Client: My target is the DUF1330 domain-containing protein from Streptomyces sp. WAC05374.

Target sequence: MVVTTSLRTSMGETYPSSGVPDDHACSAAYDAWRRPRGGPYGLISDQPSRFMKDLGMSAYVVIDLDVGNPAGFQEYVEAVTPLIEKAGARNLVVDDDCLVLEGDWRPAALVIHEFAGKEAALAFWDAPEYQPLKALRRKHSTVRVVVAEPR

Starting minibinder: QSERERSARYFRFAYRLYRRYSRRFRRILKRNDGRSRRSRRRARRIFFAWFRAFFELSNLIRRLRQ

Predicted complex (target, then binder):
């Protein structure tokens, strides 16, 4: 029943392991031949493949999130998830207990989403469907958000 | 007899668990009155337990829909 290798997340310990399919579609080395350079519109890369993400074309939306009203924010999370998925993004981190190693920045929670580039992150951020949800988020939380690219 | 069939059954199972999990957590969060610092901290901890699980399931669904 349970598909294991790429699905063994923090939830994996509650699911029995089974024979693992060889779905290395996320392999970073698979599609080095693809070379979209992001012309004026980036339209060749408007279907970002999983291989483009694997080749370091990612961007990370880093969110310092302070949830004021958890029940209201839960509604936001459920509503925004289809839009995040449509944008090709995935969550990498949700940590409400960050270990502070130095300095006076103390995130209430840290959330990181990966997008297929800053353009994809901005397209999501500016999407008309997101604007009412952005307002809902602001009613129930305070955030500081940046987008960063890996080198 | 295919990995596709196995994945589809896992997907449906995971989705049912996610919906039950979300409803139970929403009920717990609504019962929390938020009037004390302890009560608000508890509500946030419960919410982030749900939030983390929700995104893991969402990531799984995204991978399975390719």

Consultant: Every structure and binding outcome here is a computer prediction, not a measurement.

Client: The first variant carries Y18H, F25L and R62A. Binder Y18 has no steady contact, F25 grazes target Q74, and R62 rests on target R90, near the like charge of target K53. How well does it bind?

Consultant: Probably about as well as before, so the starting design remains the reference. H18 and L25 change little, and A62 loses contact. Any relief from charge repulsion may be offset by lost packing.

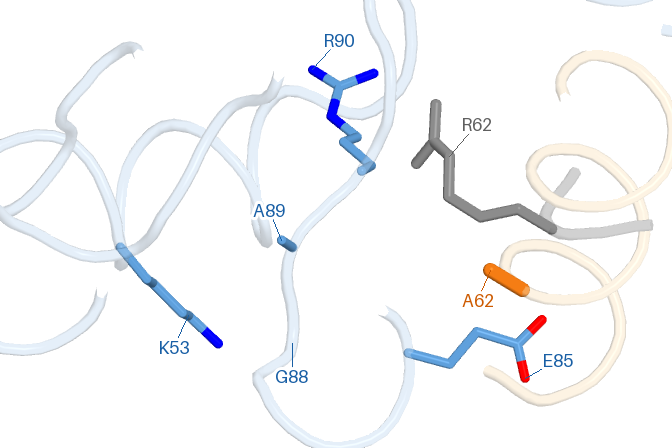
R62A near target K53, E85 and R90, with the old side chain gray, the new one orange and target residues blue. In every panel, a dashed line is a polar contact in that particular model; some don't hold up in repeat predictions, and the text doesn't count them.

Client: Next are F48W, F51Y and R62M. Binder F48 sits on target L65, V67, V94, D96 and A109, F51 on target F73, V77 and V94, and R62 on target R90. Are these likely to hurt?

Consultant: No, they should help, and this becomes the reference. W48 keeps all but target L65, Y51 keeps target V77 and V94, and M62 reaches target E85 and G88. Larger aromatics may fill this mostly hydrophobic surface better, while methionine offers packing without positive charge. No single mutation can take the credit.

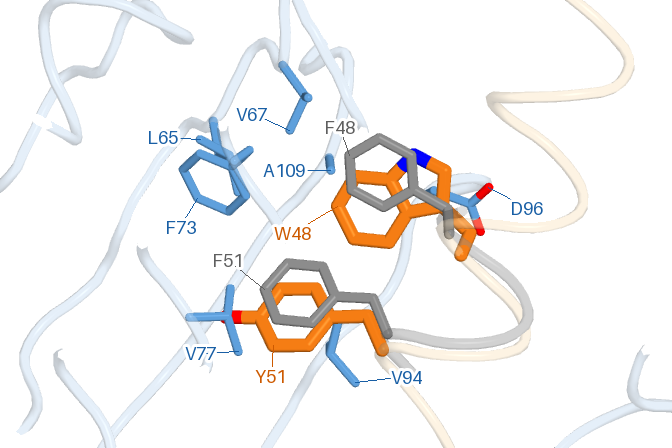
F48W and F51Y among target L65, V67, F73, V77, V94, D96 and A109.

Client: Binder I28 has no steady contact, while R52 forms a salt bridge with target D96. Do I28S and R52V do anything to binding?

Consultant: Yes, they are predicted to weaken it, and no reliable bound structure emerges. Valine cannot pair with aspartate, a plausible cause, though serine might also destabilize the binder's first helix.

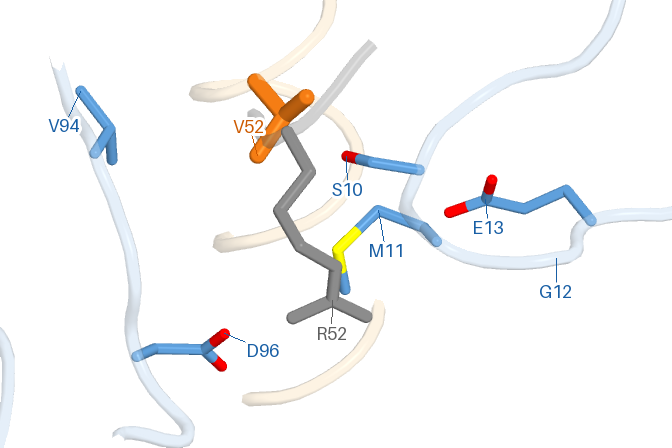
R52V near target V94 and D96.

Client: Binder R19 touches target P21, N59 hydrogen-bonds to target N91, including its backbone, and I61 touches target A29. How does R19W with N59W and I61L rank against the reference?

Consultant: The reference is predicted to bind more strongly, and the variant's placement is uncertain. Bulky tryptophan probably cannot reproduce the asparagine's hydrogen bonds, but the three effects are inseparable.

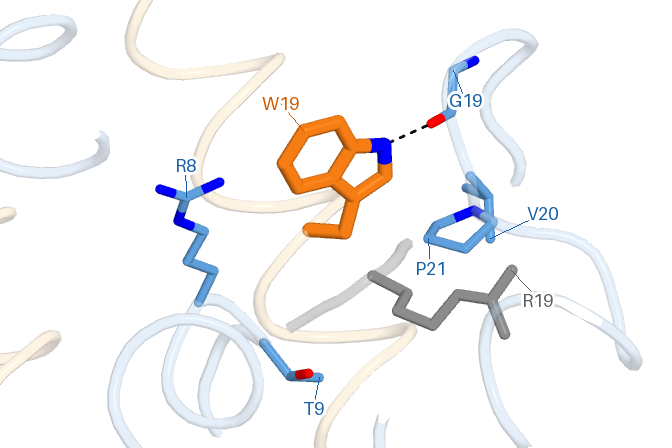
R19W near target G19, V20 and P21.

Client: Binder F47 nestles against target V67, P70, F73 and Q74. Which way does binding move with F47Y alone?

Consultant: Sharply downward in the prediction, with no dependable binding arrangement. The only addition is a hydroxyl, which may be hard to accommodate in this largely nonpolar spot.

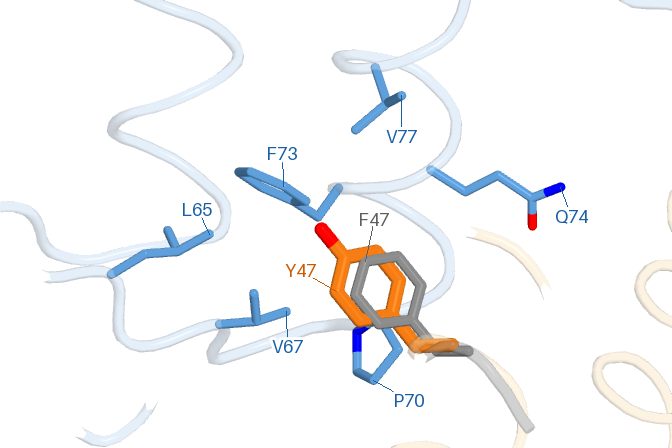
F47Y overlaid on the reference pose beside target V67, P70, F73 and Q74.

Client: Binder Y15 lies on target C26 and Y30, and Y18 touches target C26 and hydrogen-bonds to target D23. After Y15R and Y18L, how well does it bind?

Consultant: Probably better than before, so both are carried forward. R15 forms a salt bridge with target E85, L18 makes no steady contact, and the binder shifts so that its W48 reaches target L65. The charge pair may help, as may releasing the tyrosines' old contacts.

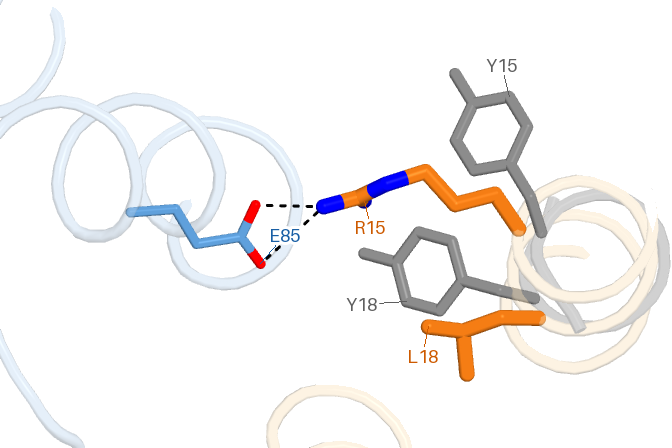
Y15R and Y18L, shown with target E85.

Client: Now L29T, W50H and E56K. Binder L29 covers target P70, A71 and Q74, W50 covers target Q74, V77 and E78, and E56 brushes target M11. Should I expect harm?

Consultant: Yes, they likely hurt a great deal. T29 only skims target A71, H50 hardly reaches target Q74, and K56 has no steady partner. The smaller, more polar residues at 29 and 50 probably leave this target helix poorly covered.

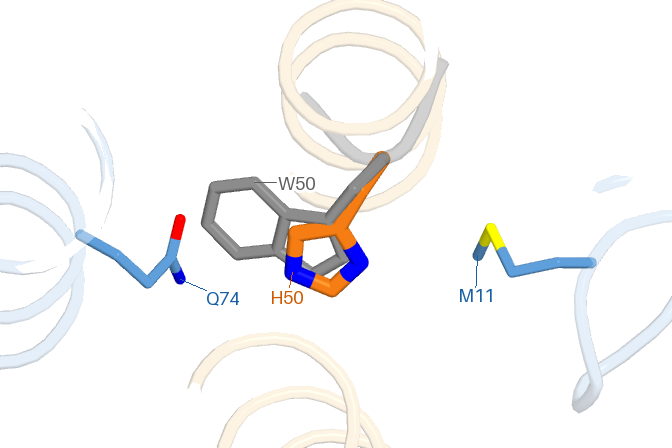
W50H near target M11 and Q74.

Client: Binder S22 has a backbone hydrogen bond with target Q74 and touches target E78. Binder Y51 rests on target V77 and V94, and A53 grazes target M11. Do S22D, Y51N and A53R have any effect?

Consultant: Yes, predicted binding weakens greatly, and the model cannot place the binder with confidence. Asparagine gives up the ring that covers two valines, and aspartate could repel target E78. Either might contribute.

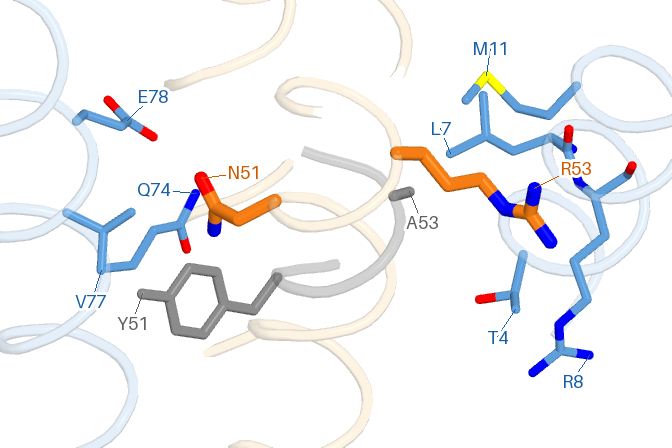
A53R and Y51N overlaid on the reference pose near target M11, Q74, V77 and E78.

Client: Binder R44 hydrogen-bonds to the backbone of target V67, F54 packs against target V77, E78 and T81, and I61 has no steady contact. Which binds more strongly, the reference or R44F with F54N and I61T?

Consultant: The variant appears stronger in the prediction and becomes the reference. F44 lies against target V67 and P70, N54 hydrogen-bonds to target T81, and T61 just reaches target E85. Binder F55 also picks up target V77. The combination plausibly matches a ring to a nonpolar patch and an amide to a hydroxyl.

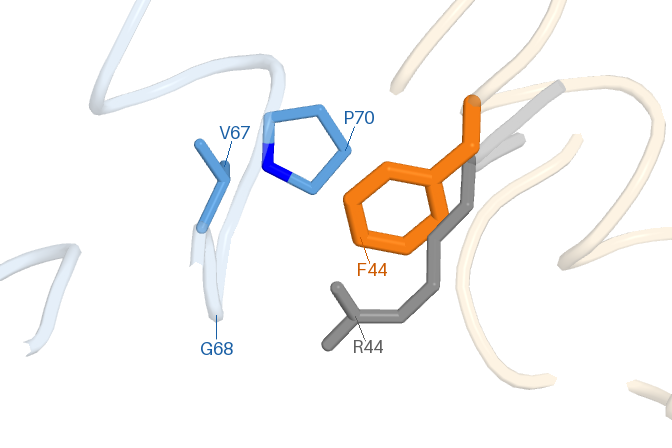
R44F beside target V67, G68 and P70.

Client: Binder R26 touches target A71, has a backbone hydrogen bond with Q74 and pairs with E78. Binder L57 rests on target W33, and N59 touches target R90 and hydrogen-bonds to the N91 backbone. Where does binding go with R26K, L57G and N59L?

Consultant: Steeply downward, by prediction, and the binder docks differently. K26 loses its contacts, G57 barely meets target W33, and L59 lands on that tryptophan. Leucine's side chain cannot hydrogen-bond, lysine offers fewer hydrogen bonds than arginine, and glycine may loosen the helix.

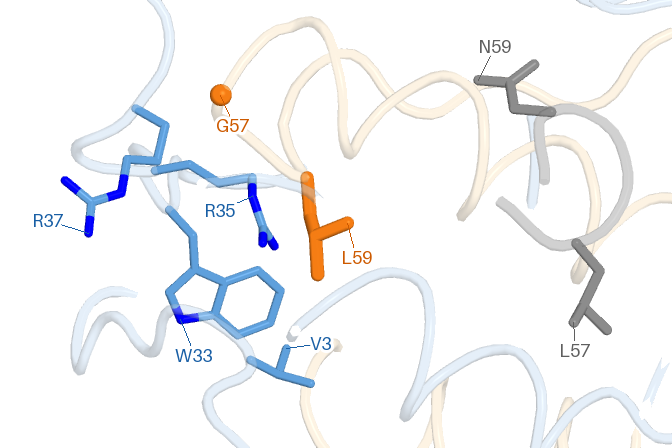
N59L and L57G near target W33, R35 and R37.

Client: Binder R26 engages target A71, Q74 and E78, L29 touches target P70 and A71, and F44 covers target V67 and P70. How good is binding after R26Y, L29F and F44I?

Consultant: Probably worse than before. Y26 still meets target A71 and Q74 but has no salt bridge, and neither F29 nor I44 holds a steady contact. Hydrophobicity alone seems insufficient here without the right shape.

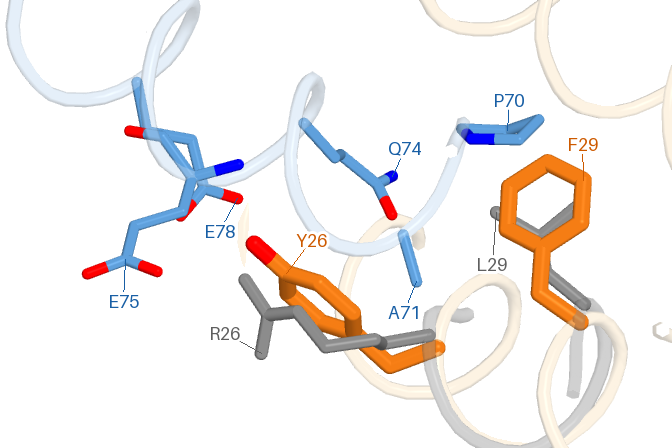
R26Y and L29F near target P70, A71, Q74 and E78.

Client: Binder Y21 brushes target T5, and W48 spans target L65, V67, V94, D96 and A109. Are Y21D and W48L likely to damage the interaction?

Consultant: Yes, they probably damage it badly. D21 only grazes target Y30, and L48 keeps just target D96. Binder F44 and F47 lose contacts too. Leucine seems too small for the surface that tryptophan covers, although Y21D may share the blame.

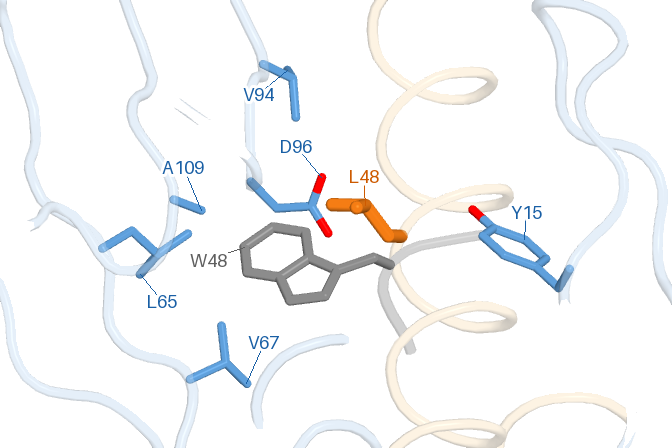
W48L among target L65, V67, V94, D96 and A109.

Client: Binder F47 still sits on target V67, P70, F73 and Q74. Does F47Y do anything in the current reference?

Consultant: Yes, it weakens predicted binding, though less severely than earlier. Y47 touches the same four residues, so the contacts don't explain the loss. Both results fit a site that disfavors the hydroxyl.

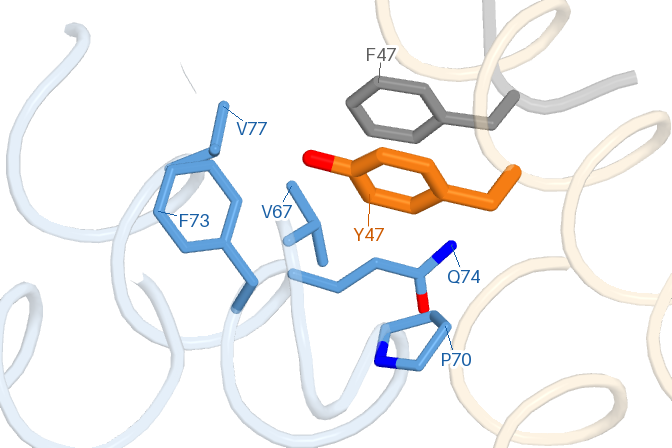
F47Y beside target V67, P70, F73, Q74 and V77.

Client: Binder R19 now has no steady contact. How does R19E rank against the reference?

Consultant: The variant is predicted to be stronger, making it the new reference. E19 has no steady partner either, and binder L17 leaves target L7, so direct contacts offer no explanation. Reducing this arginine-rich binder's positive charge might favor its helix or its placement.

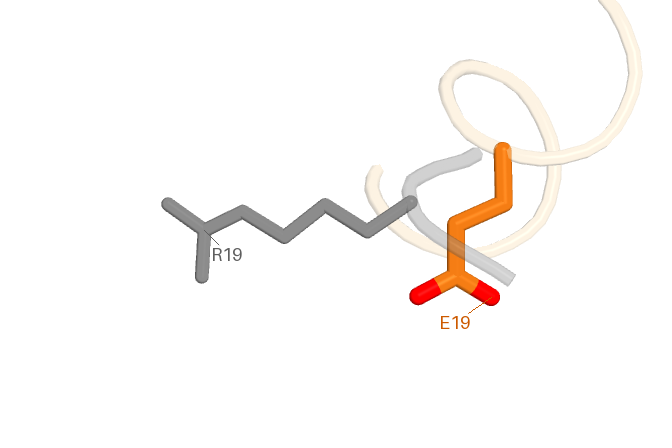
R19E, with no target residue close enough to be drawn.

Client: Binder S22 hydrogen-bonds to target Q74, W50 covers target Q74, V77 and E78, and F55 contacts target V77, I84, N91 and H113. In which direction do S22I, W50F and F55A move binding?

Consultant: Far downward, according to the prediction. I22 touches target Q74 without the hydrogen bond, F50 merely grazes target L7, and A55 retains only target N91. Shrinking two central aromatics probably removes too much packing.

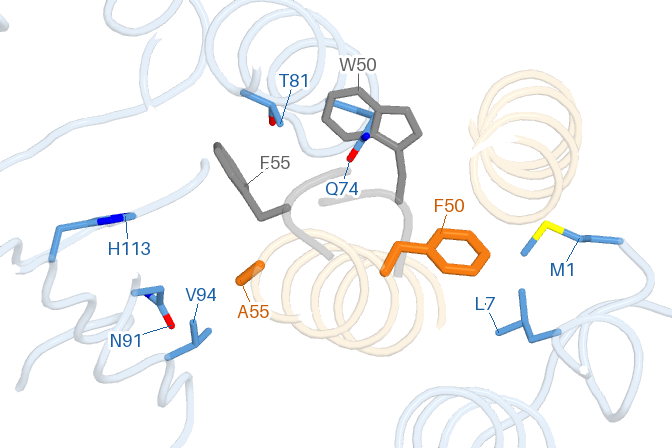
F55A and W50F with target L7, Q74, N91 and H113.

Client: Binder M62 lies along target E85, G88, A89 and R90. How well does it bind after M62I?

Consultant: Probably less well. I62 meets the same residues, but the binder shifts: its R26 trades hydrogen bonds to target A71 and Q74 for a salt bridge with E78, and its Y51 leaves target L65. Flexible methionine may fit this loop more easily than branched isoleucine.

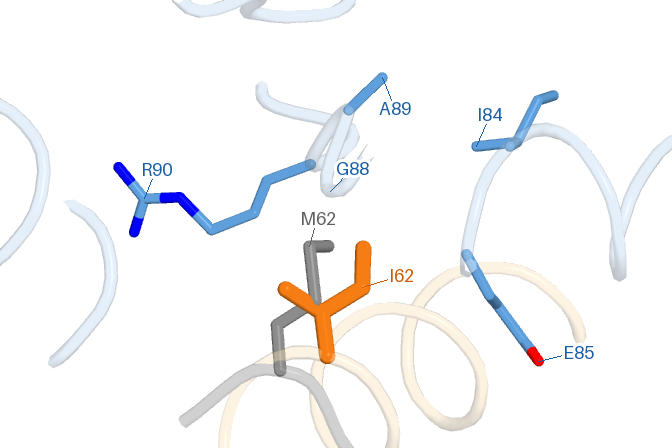
M62I beside target E85, G88, A89 and R90.

Client: Binder L17 has no steady contact. Would L17R hurt?

Consultant: Yes, it likely does. R17 finds no partner, while binder S22 loses its hydrogen bond to target Q74 and binder R26 leaves target A71. The effect looks indirect, perhaps from added positive charge disturbing the first helix.

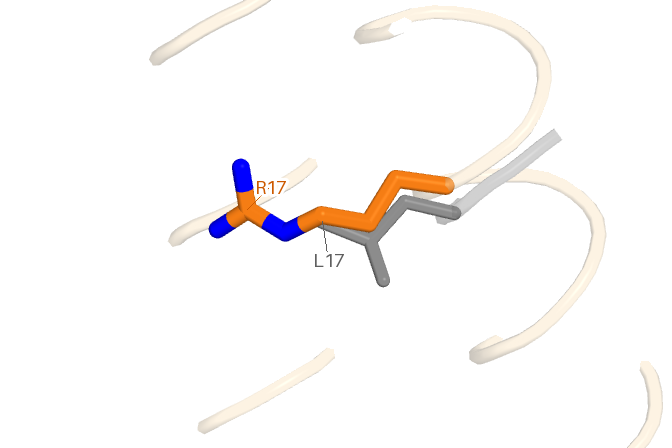
L17R, with no target residue near enough to show.

Client: Binder E3, L17 and Y21 all lack steady contacts. Do E3R, L17I and Y21R matter at all?

Consultant: Yes, they greatly weaken predicted binding. R3 and I17 stay unengaged, R21 brushes target Y15, and binder Y51 loses target L65. Those changes hardly explain so large a drop, though extra positive charge is again a possible cause.

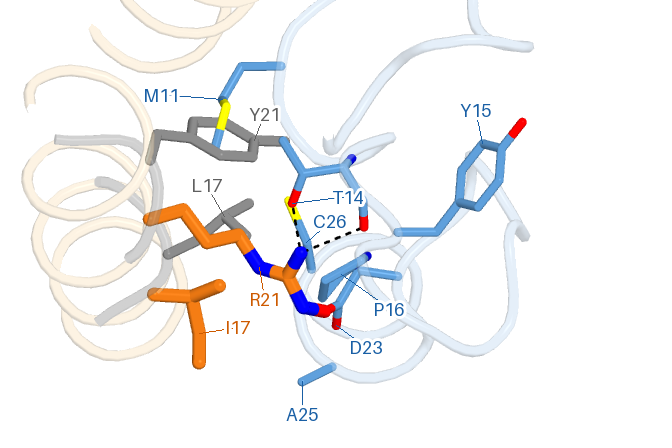
Y21R and L17I near target Y15, P16 and D23.

Client: Which design is best overall?

Consultant: The reference established by R19E, which also carries Y15R, Y18L, R44F, F48W, F51Y, F54N, I61T and R62M. It is predicted to bind far better than the starting design, with a confidently modelled interface.

Final sequence: QSERERSARYFRFARRLLERYSRRFRRILKRNDGRSRRSRRRAFRIFWAWYRANFELSNLTMRLRQ

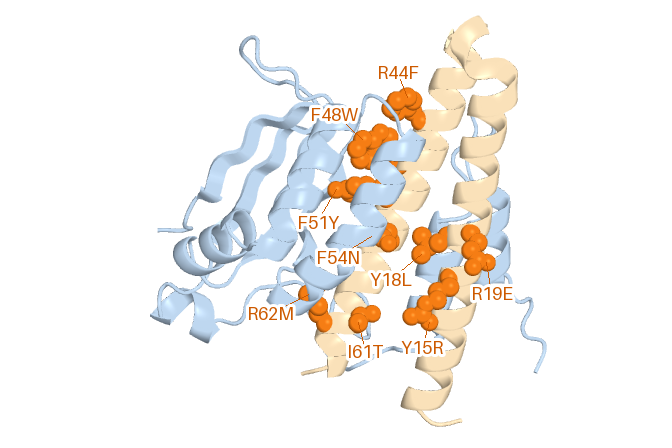
The final complex, with the target pale blue, the binder pale orange and side chains that differ from the start as orange spheres.

Client: What does this target want from a binder?

Consultant: The predictions favor an aromatic face on the binder's second helix. F44 and F47 cover target V67 and P70, W48 and Y51 cover target L65 and V94, W50 lies along target Q74, V77 and E78, and F55 reaches target I84 and H113.

Around that core, they favor polar partners: binder S22 and R26 for target Q74, R52 for target D96, N54 for target T81, and N59 for the target N91 backbone. Binder L29 suits target P70, and flexible M62 suits the target loop at G88 and A89. Most of these preferences come from grouped mutations, so they remain inferences.

Single mutations argue most clearly against tyrosine at binder position 47, isoleucine at 62 and arginine at 17, and for glutamate over arginine at 19. More broadly, the predictions discourage shrinking the aromatics at 48, 50, 51 and 55, or adding positive charge to the first helix where it has no acidic partner.